Shaping a minibinder against a methyltransferase

The surface that this binder covers is a patch of aromatic side chains, bordered by polar loops and by arginine and lysine residues. It belongs to a methyltransferase from the Bacteroidota/Chlorobiota group, and the binder is a helical protein of 94 residues.

Target sequence: MKKNKPHSYCPLCLNVDNFSFCNDFYHCSNCAGYFRPSELLPSREEERERYESHNNDVNDPRFRKFVEPITSSILQNYTPNSKGLDFGAGTGPVIETILKENSFDVALYDPLFHNYPDVLDEQYDYIACCEVIEHFHNPGFEFDKFSKMLNPQGTLYIMTQLYDSSIDFGSWYYIRDNTHVFIYQKDTMRWIRDKYKYSSMSIEGRMITMRKA

Starting binder: MELSAEEKRDFARGARALGKQYRDRLRRNGGSAEALRRAEEMYDFYDDFLRNGTPFDTDERFDSLSEFIDIVEEQGEDEIADDMLHLYVYFRYR

Co-folded model of the target and the binder:
């Protein structure tokens, strides 16, 4: 049997272990996350090519419905004077588009398509991170950044597919995307909440909401 | 845009799994014969494609899944409908 080189640490929780390995993912028992070995991570160029090949139509009712849990909550709990960030906005920033239709002025960040890093030096009342966290090569670094960018009482809105044992991991379409490099579970979200000291968290399907104290 | 052969298989695996999940819910909850028949048809289509390579038209399959999301929502299975919506958006726009 050919042994793969063990990963030196979990990129979220930084635990050092001999992680179990299956389906191109290590499993971290500390944070419950699954992560790809570093040698299987896509290059920046490979990620750019993947994301540029997709046609994101911000006017498609299905795409707008898809982000509705986040946009509805922002519109309900914040005002146009609130300061928000759409992190990982991509080529078609549907969240920002919907919020602008309601007079919200939302900052955009995406390392490939909206790379203006000065926005990451500011403080926000809310951060939206939709279909992004599974792409983080260094999720620990990114979540640390989110916690620091949020104002007190601020909200982190996340959308991602969470794994649980009702899903056959090896046949799940979600892991067949090479840019999906970190897979989260409910326990992973609880670990993040606790590590970064969010005062509350809710999980409703694929939407995770964390409130800073 | 047109899905690759591998993407069609991945889409079909996802759709078959969600169709089975919906069918199983209908059986447990006593769903109508019509709803159960529709769930079986969805499952059978993608199962047949995966086993036998039957024709798979990308636009037709997106339209079919989009209509099926509405059916599943009308039956009160919001979580399954949301998973189907994720499948649709993932392949349509990613």
């Amino acid at each position: 049997m050919k042994k793969n080189k063990p990963h030196s640490y979990c990129p979220l929780c930084l635990n050092v272990d001999n992680f179990s390995f299956c389906n191109d993912f290590y499993h971290c028992s500390n944070c419950a996350g699954y992560f790809r070995p570093s040698e299987l991570l896509p290059s920046r160029e490979e990620e750019r090519e993947r994301y540029e090949s997709h046609n994101n139509d911000v006017n498609d009712p299905r795409f707008r419905k898809f982000v509705e849990p986040i946009t509805s909550s922002i519109l309900q709990n914040y005002t146009p004077n609130s300061k928000g960030l759409d992190f990982g906005a991509g080529t078609g920033p549907v969240i920002e588009t919907i919020l602008k239709e309601n007079s919200f002025d939302v900052a955009l960040y995406d390392p490939l398509f909206h790379n203006y890093p000065d926005v990451l030096d500011e403080q926000y009342d809310y951060i939206a991170c939709c279909e992004v966290i599974e792409h983080f090569h260094n999720p620990g670094f990114e979540f640390d950044k989110f916690s620091k960018m949020l104002n007190p009482q601020g909200t982190l809105y996340i959308m991602t597919q969470l794994y649980d044992s009702s899903i056959d991991f090896g046949s799940w379409y979600y892991i067949r995307d090479n840019t999906h490099v970190f897979i989260y579970q409910k326990d992973t979200m609880r670990w993040i909440r606790d590590k970064y000291k969010y005062s509350s968290m809710s999980i409703e399907g694929r939407m995770i909401t964390m409130r800073k104290a | 845009m047109e899905l690759s052969a591998e993407e069609k298989r991945d889409f079909a695996r996802g759709a078959r799994a969600l169709g089975k999940q919906y069918r199983d819910r209908l059986r447990r909850n006593g769903g109508s014969a019509e709803a159960l028949r529709r769930a079986e048809e969805m499952y059978d289509f993608y199962d047949d494609f995966l086993r036998n390579g039957t024709p798979f038209d990308t636009d037709e399959r997106f339209d079919s899944l989009s209509e099926f999301i509405d059916i599943v929502e009308e039956q009160g299975e919001d979580e399954i409908a949301d998973d189907m919506l994720h499948l649709y958006v993932y392949f349509r726009y990613r």

All structures and outcomes here are computed predictions, and none has been measured.

At the start, binder helix 4 lies across target F63, F66, Y173 and Y174. Helix 3 faces target R62 and K65, and helix 1 reaches target R176. Each round alters the best design so far, called the baseline, and is compared with it.

In round 1, consider S66D with Y93L, which together are predicted to improve binding. In helix 3, D66 keeps the backbone hydrogen bond to target R62 and replaces serine's side-chain hydrogen bond with a salt bridge. In helix 4, L93 gives up tyrosine's hydrogen bond to target D60, but touches F63 and bonds backbone to backbone with N55. Charge pairing and hydrophobic contact may both help, though this round cannot separate them. Both substitutions enter the baseline.

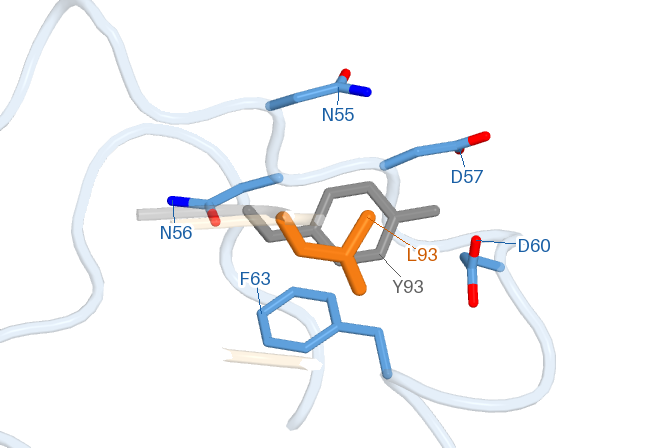
Y93L, with the old side chain in gray, the new one in orange, and target N55, D57, D60 and F63 in blue. Only one of the repeated predictions is pictured each time, with dashes for its possible hydrogen bonds; some don't hold up in repeat predictions, and the text doesn't count them.

Engineered into the baseline in round 2, H86Y roughly preserves predicted binding. This helix 4 histidine sits among target F66, Q161, Y173 and Y174, hydrogen bonding to E131 and Y173. Tyrosine keeps those neighbours and the E131 bond and reaches R206, but loses the bond to Y173. The site seems to accept either polar ring, and H86 stays.

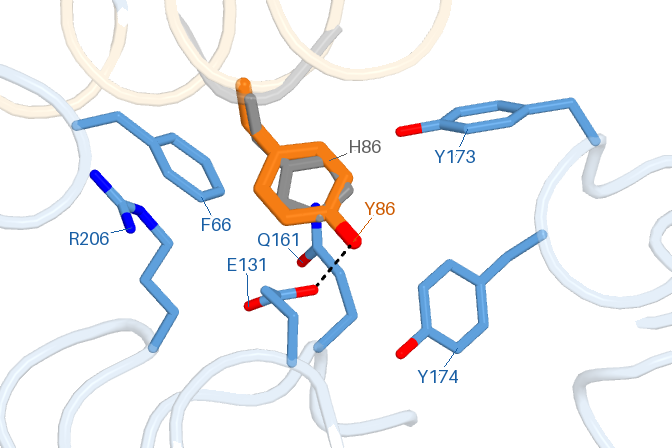
H86Y among target F66, E131, Q161, Y173, Y174 and R206.

In round 3, the R94N variant shows essentially unchanged binding in the model. The binder's terminal residue still rests against target H54, while its backbone hydrogen bond moves from H54 to R50. This looks like an even exchange, and R94 is retained.

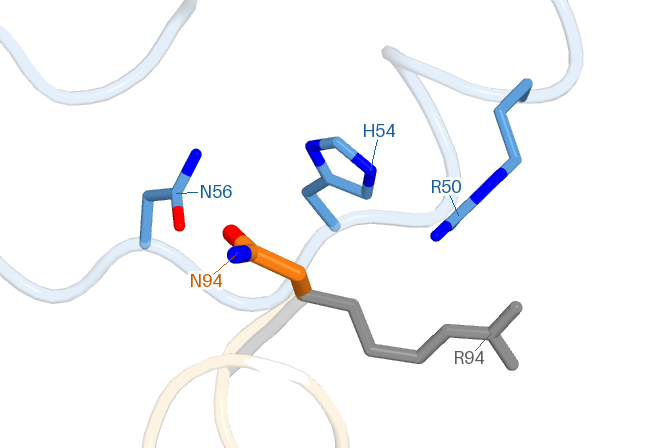
R94N beside target R50, H54 and N56.

In round 4, variant V89W behaves as an improved binder in the prediction. Valine in this helix 4 position touches only target F66. Tryptophan spans F63, F66 and E131 and hydrogen bonds to N56, suggesting that its large ring fills space that valine leaves empty. Next door, binder Y90 trades its hydrogen bond with target D177 for one with the backbone of Y173. W89 is carried forward.

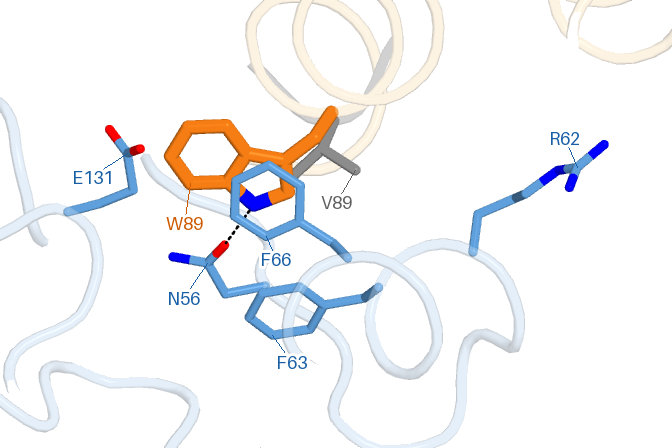
V89W with target N56, F63, F66 and E131.

Y90I, applied in round 5, yields a far looser predicted binder. Binder Y90, in helix 4, lies against target Y173 and Y174 and bonds to the Y173 backbone, whereas isoleucine touches only H180. A short, branched side chain has neither ring nor hydroxyl, which probably explains the loss. The baseline keeps Y90.

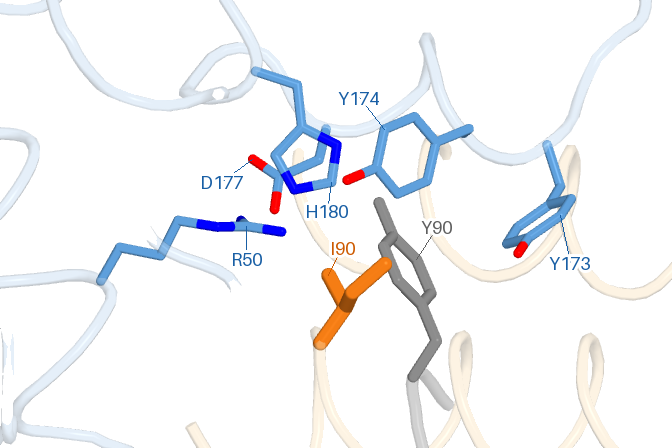
Y90I near target Y173, Y174, D177 and H180.

For round 6, consider the reversal L93Y, which is predicted to worsen binding greatly. Tyrosine regains its hydrogen bond to target D60 but loses leucine's contacts with R62 and F63, and binder W89 loses its bond to target N56. With W89 present, leucine evidently matters in its own right, perhaps because it fits better against F63. L93 stays.

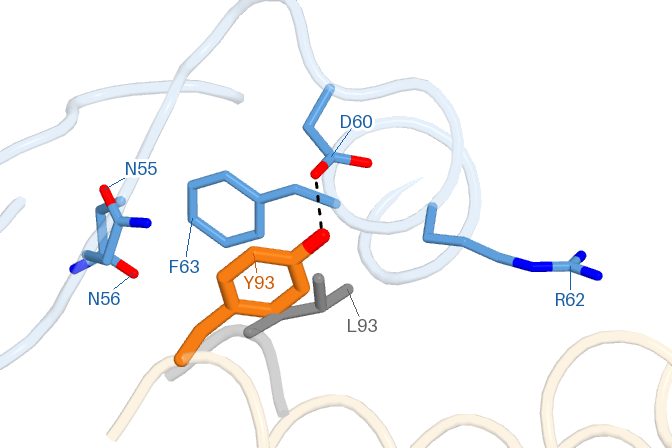
L93Y with target N55, N56, D60, R62 and F63.

Introduced in round 7, Y90V sharply loosens modelled binding. Valine still touches target Y173, but the bond to its backbone and the contact with Y174 disappear. As with isoleucine, a small hydrophobic side chain seems unable to do tyrosine's work, and the substitution is dropped.

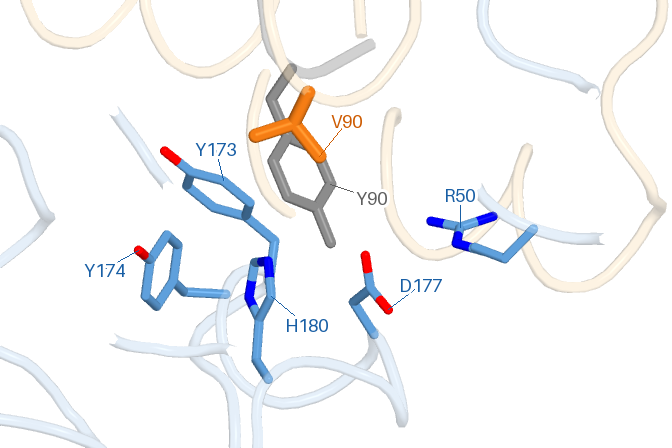
Y90V near target Y173, Y174, D177 and H180.

In round 8, the D70H variant shows much poorer predicted binding. The helix 3 aspartate forms a salt bridge with target R62, while histidine offers only a hydrogen bond. Binder H86 and W89 also lose their bonds to target E131 and N56, respectively. A negative charge here may help to seat the wider interface, and D70 remains.

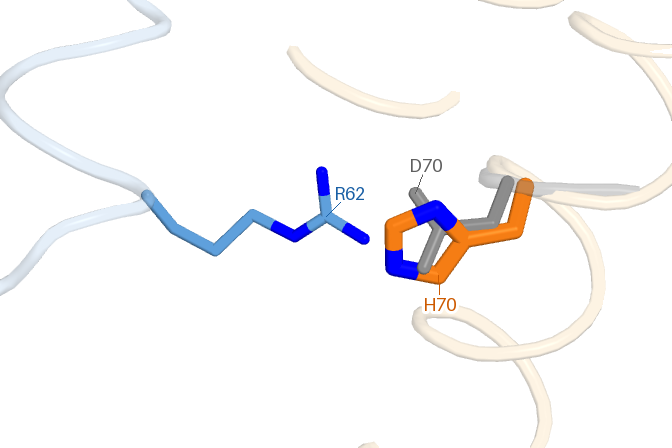
D70H facing target R62.

In round 9, variant E79A behaves as a weaker binder in the model. Neither side chain makes a lasting target contact from this helix 4 position. Binder W89 loses its bond to target N56, but the local contacts do not explain the result. E79 is kept.

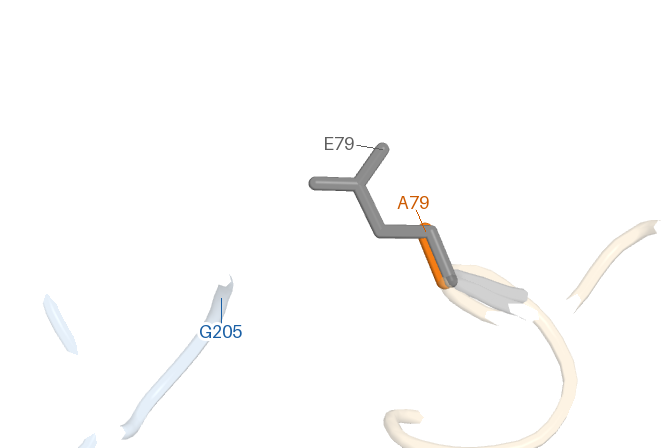
E79A with target G205.

Y90D and F91G, applied together in round 10, yield a far looser predicted binder. Both original rings in helix 4 lie against target Y173. The variant cannot be placed reliably on the target, so its contacts are unknown. Removing the rings could be costly, and glycine also tends to destabilize helices, but neither substitution can be singled out. Both are discarded.

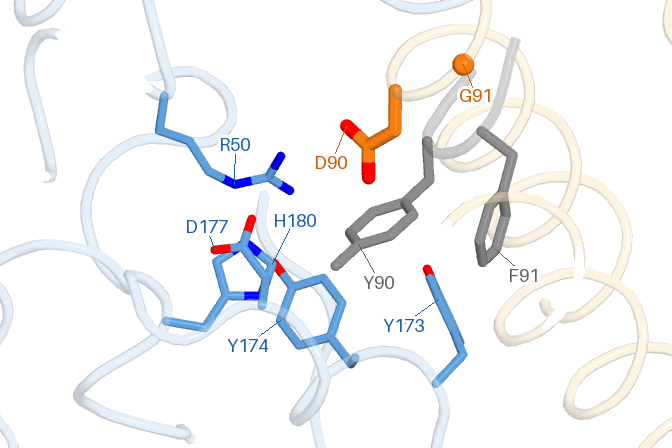
Y90D and F91G near target Y173, Y174, D177 and H180.

In round 11, consider D70M with E73L, a pair expected to worsen binding greatly. The helix 3 acids form salt bridges with target R62 and K65, respectively, and their hydrophobic replacements make no persistent contact. Binder I69 and L85 also lose touch with R62. This basic edge appears to favor opposite charges, and both acids stay.

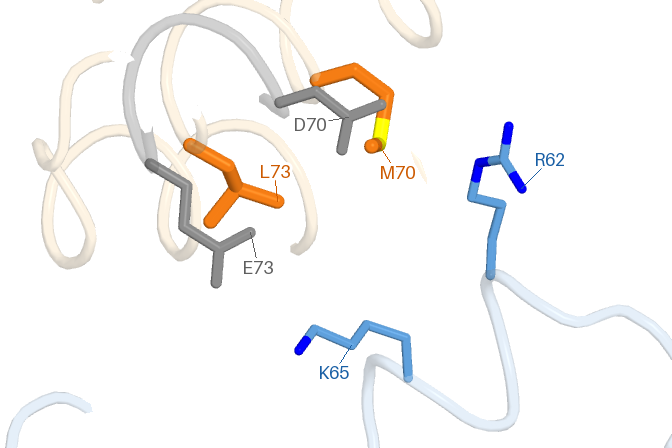
D70M and E73L opposite target R62 and K65.

Built into the baseline in round 12, F91I and R94T greatly loosen predicted binding. Binder F91 rests on target Y173, and R94 by now has a salt bridge to target D177 as well as contacts with H54 and N55. The variant's position is too uncertain for new contacts to be read. The earlier tolerance of R94N casts suspicion on F91I, but that involved a different side chain and baseline. Neither substitution is kept.

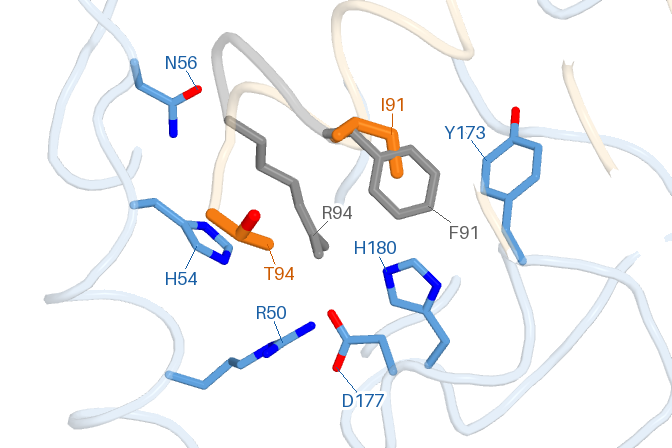
F91I and R94T, laid onto the earlier design's pose, near target R50, H54, Y173 and D177.

In round 13, the D83Q variant shows better computed binding. Aspartate at this helix 4 position has no stable target partner, whereas glutamine hydrogen bonds to target Q161. Binder H86 gains a bond to Q161 too. The longer, neutral amide plausibly has the reach to join this polar network, and Q83 enters the baseline.

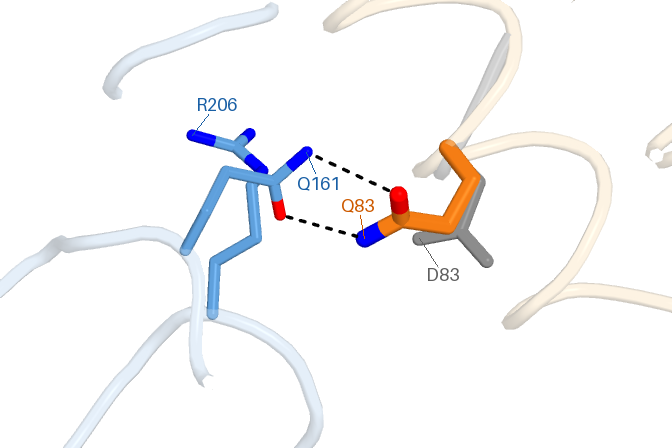
D83Q beside target Q161 and R206.

In round 14, variant D66P behaves as a severely compromised binder in the prediction. Aspartate holds target R62 through a salt bridge and a backbone hydrogen bond, while proline only grazes it. Binder I69 and L85 lose contact with R62 as well. Proline removes the charge and may also distort helix 3. D66 stays.

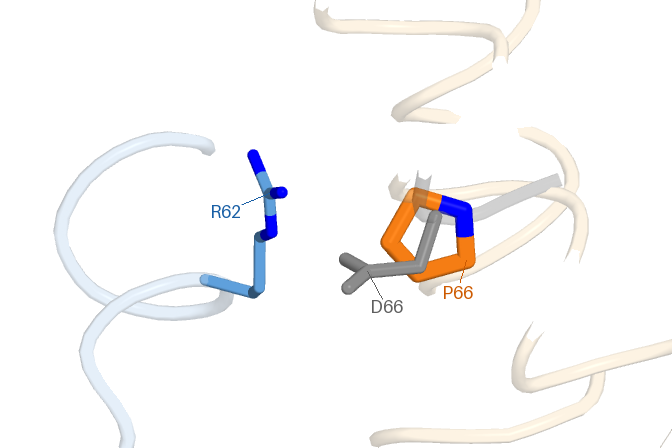
D66P facing target R62.

The reversal W89V, applied in round 15, yields a looser predicted binder. Valine touches target R62 and F66, but gives up F63, E131 and the hydrogen bond to N56. This agrees with round 4 in suggesting that the site rewards a large ring with a hydrogen bond donor. W89 is retained.

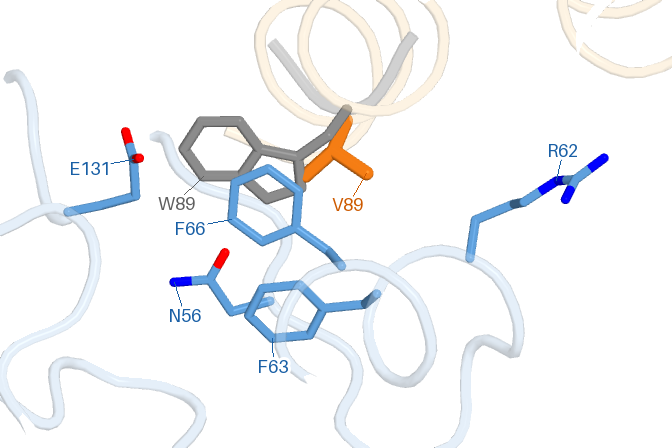
W89V with target N56, R62, F63, F66 and E131.

For round 16, consider Y90M with R94Y, which together are predicted to worsen binding greatly. Methionine lies against target Y173, Y174 and H180 but lacks the bond to the Y173 backbone. Y94 contacts target R50, Y51 and H54 but forfeits the salt bridge to D177. Either loss could matter, although the result fits the other substitutions at position 90. The baseline is unchanged.

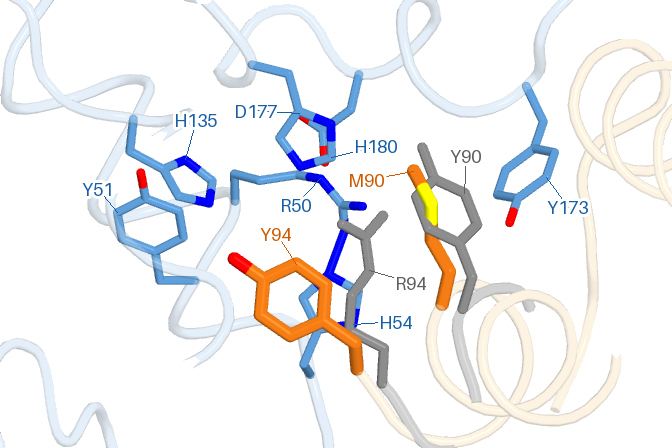
Y90M and R94Y with target R50, Y51, H54, Y173, D177 and H180.

Engineered together in round 17, D10E and D66E sharply loosen modelled binding. In helix 1, E10 keeps the salt bridge to target R176 but loses contact with Y173. E66 keeps the salt bridge to target R62 but loses the backbone hydrogen bond, and binder I69 and L85 part from R62. Since charge is conserved, side-chain length probably matters at one or both sites. Both aspartates stay.

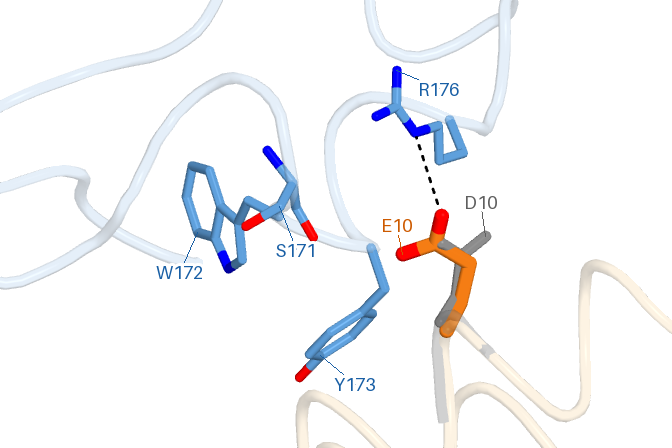
D10E beside target S171, W172, Y173 and R176.

The best design overall carries S66D, D83Q, V89W and Y93L. It is predicted to bind far better than the start, with a confidently modelled interface.

Final binder: MELSAEEKRDFARGARALGKQYRDRLRRNGGSAEALRRAEEMYDFYDDFLRNGTPFDTDERFDSLDEFIDIVEEQGEDEIADQMLHLYWYFRLR

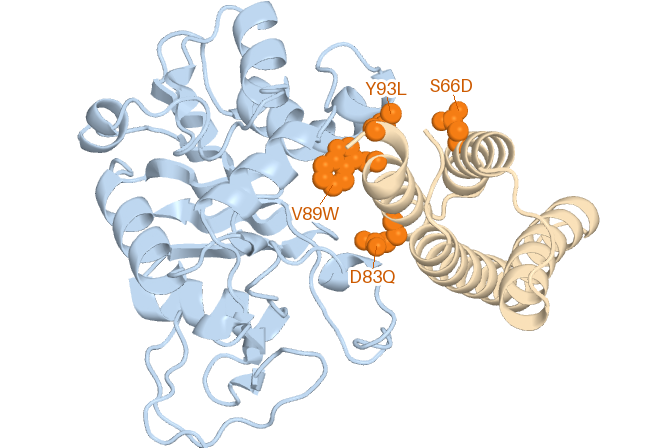
The final complex, with the target in pale blue, the binder in pale orange and the side chains that differ from the start as orange spheres.

Against this target, the predictions favor a helix that covers the aromatic patch while hydrogen bonding around its rim. On the binder, that means tryptophan at 89 against target F63 and F66, leucine at 93 against F63, and tyrosine at 90 against Y173, where binder F91 also rests. Position 86 accepts histidine or tyrosine near target E131, and glutamine at 83 reaches target Q161.

Along the basic border, the predictions favor keeping the acids: binder D66 and D70 at target R62, E73 at target K65, and D10 at target R176. They argue against small aliphatic residues at 89 or 90, tyrosine at 93, proline at 66, histidine at 70 and, for unclear reasons, alanine at 79. Paired substitutions also warn against making 70 and 73 hydrophobic or lengthening the acids at 10 and 66, so this border appears to call for a close geometric fit as well as opposite charge.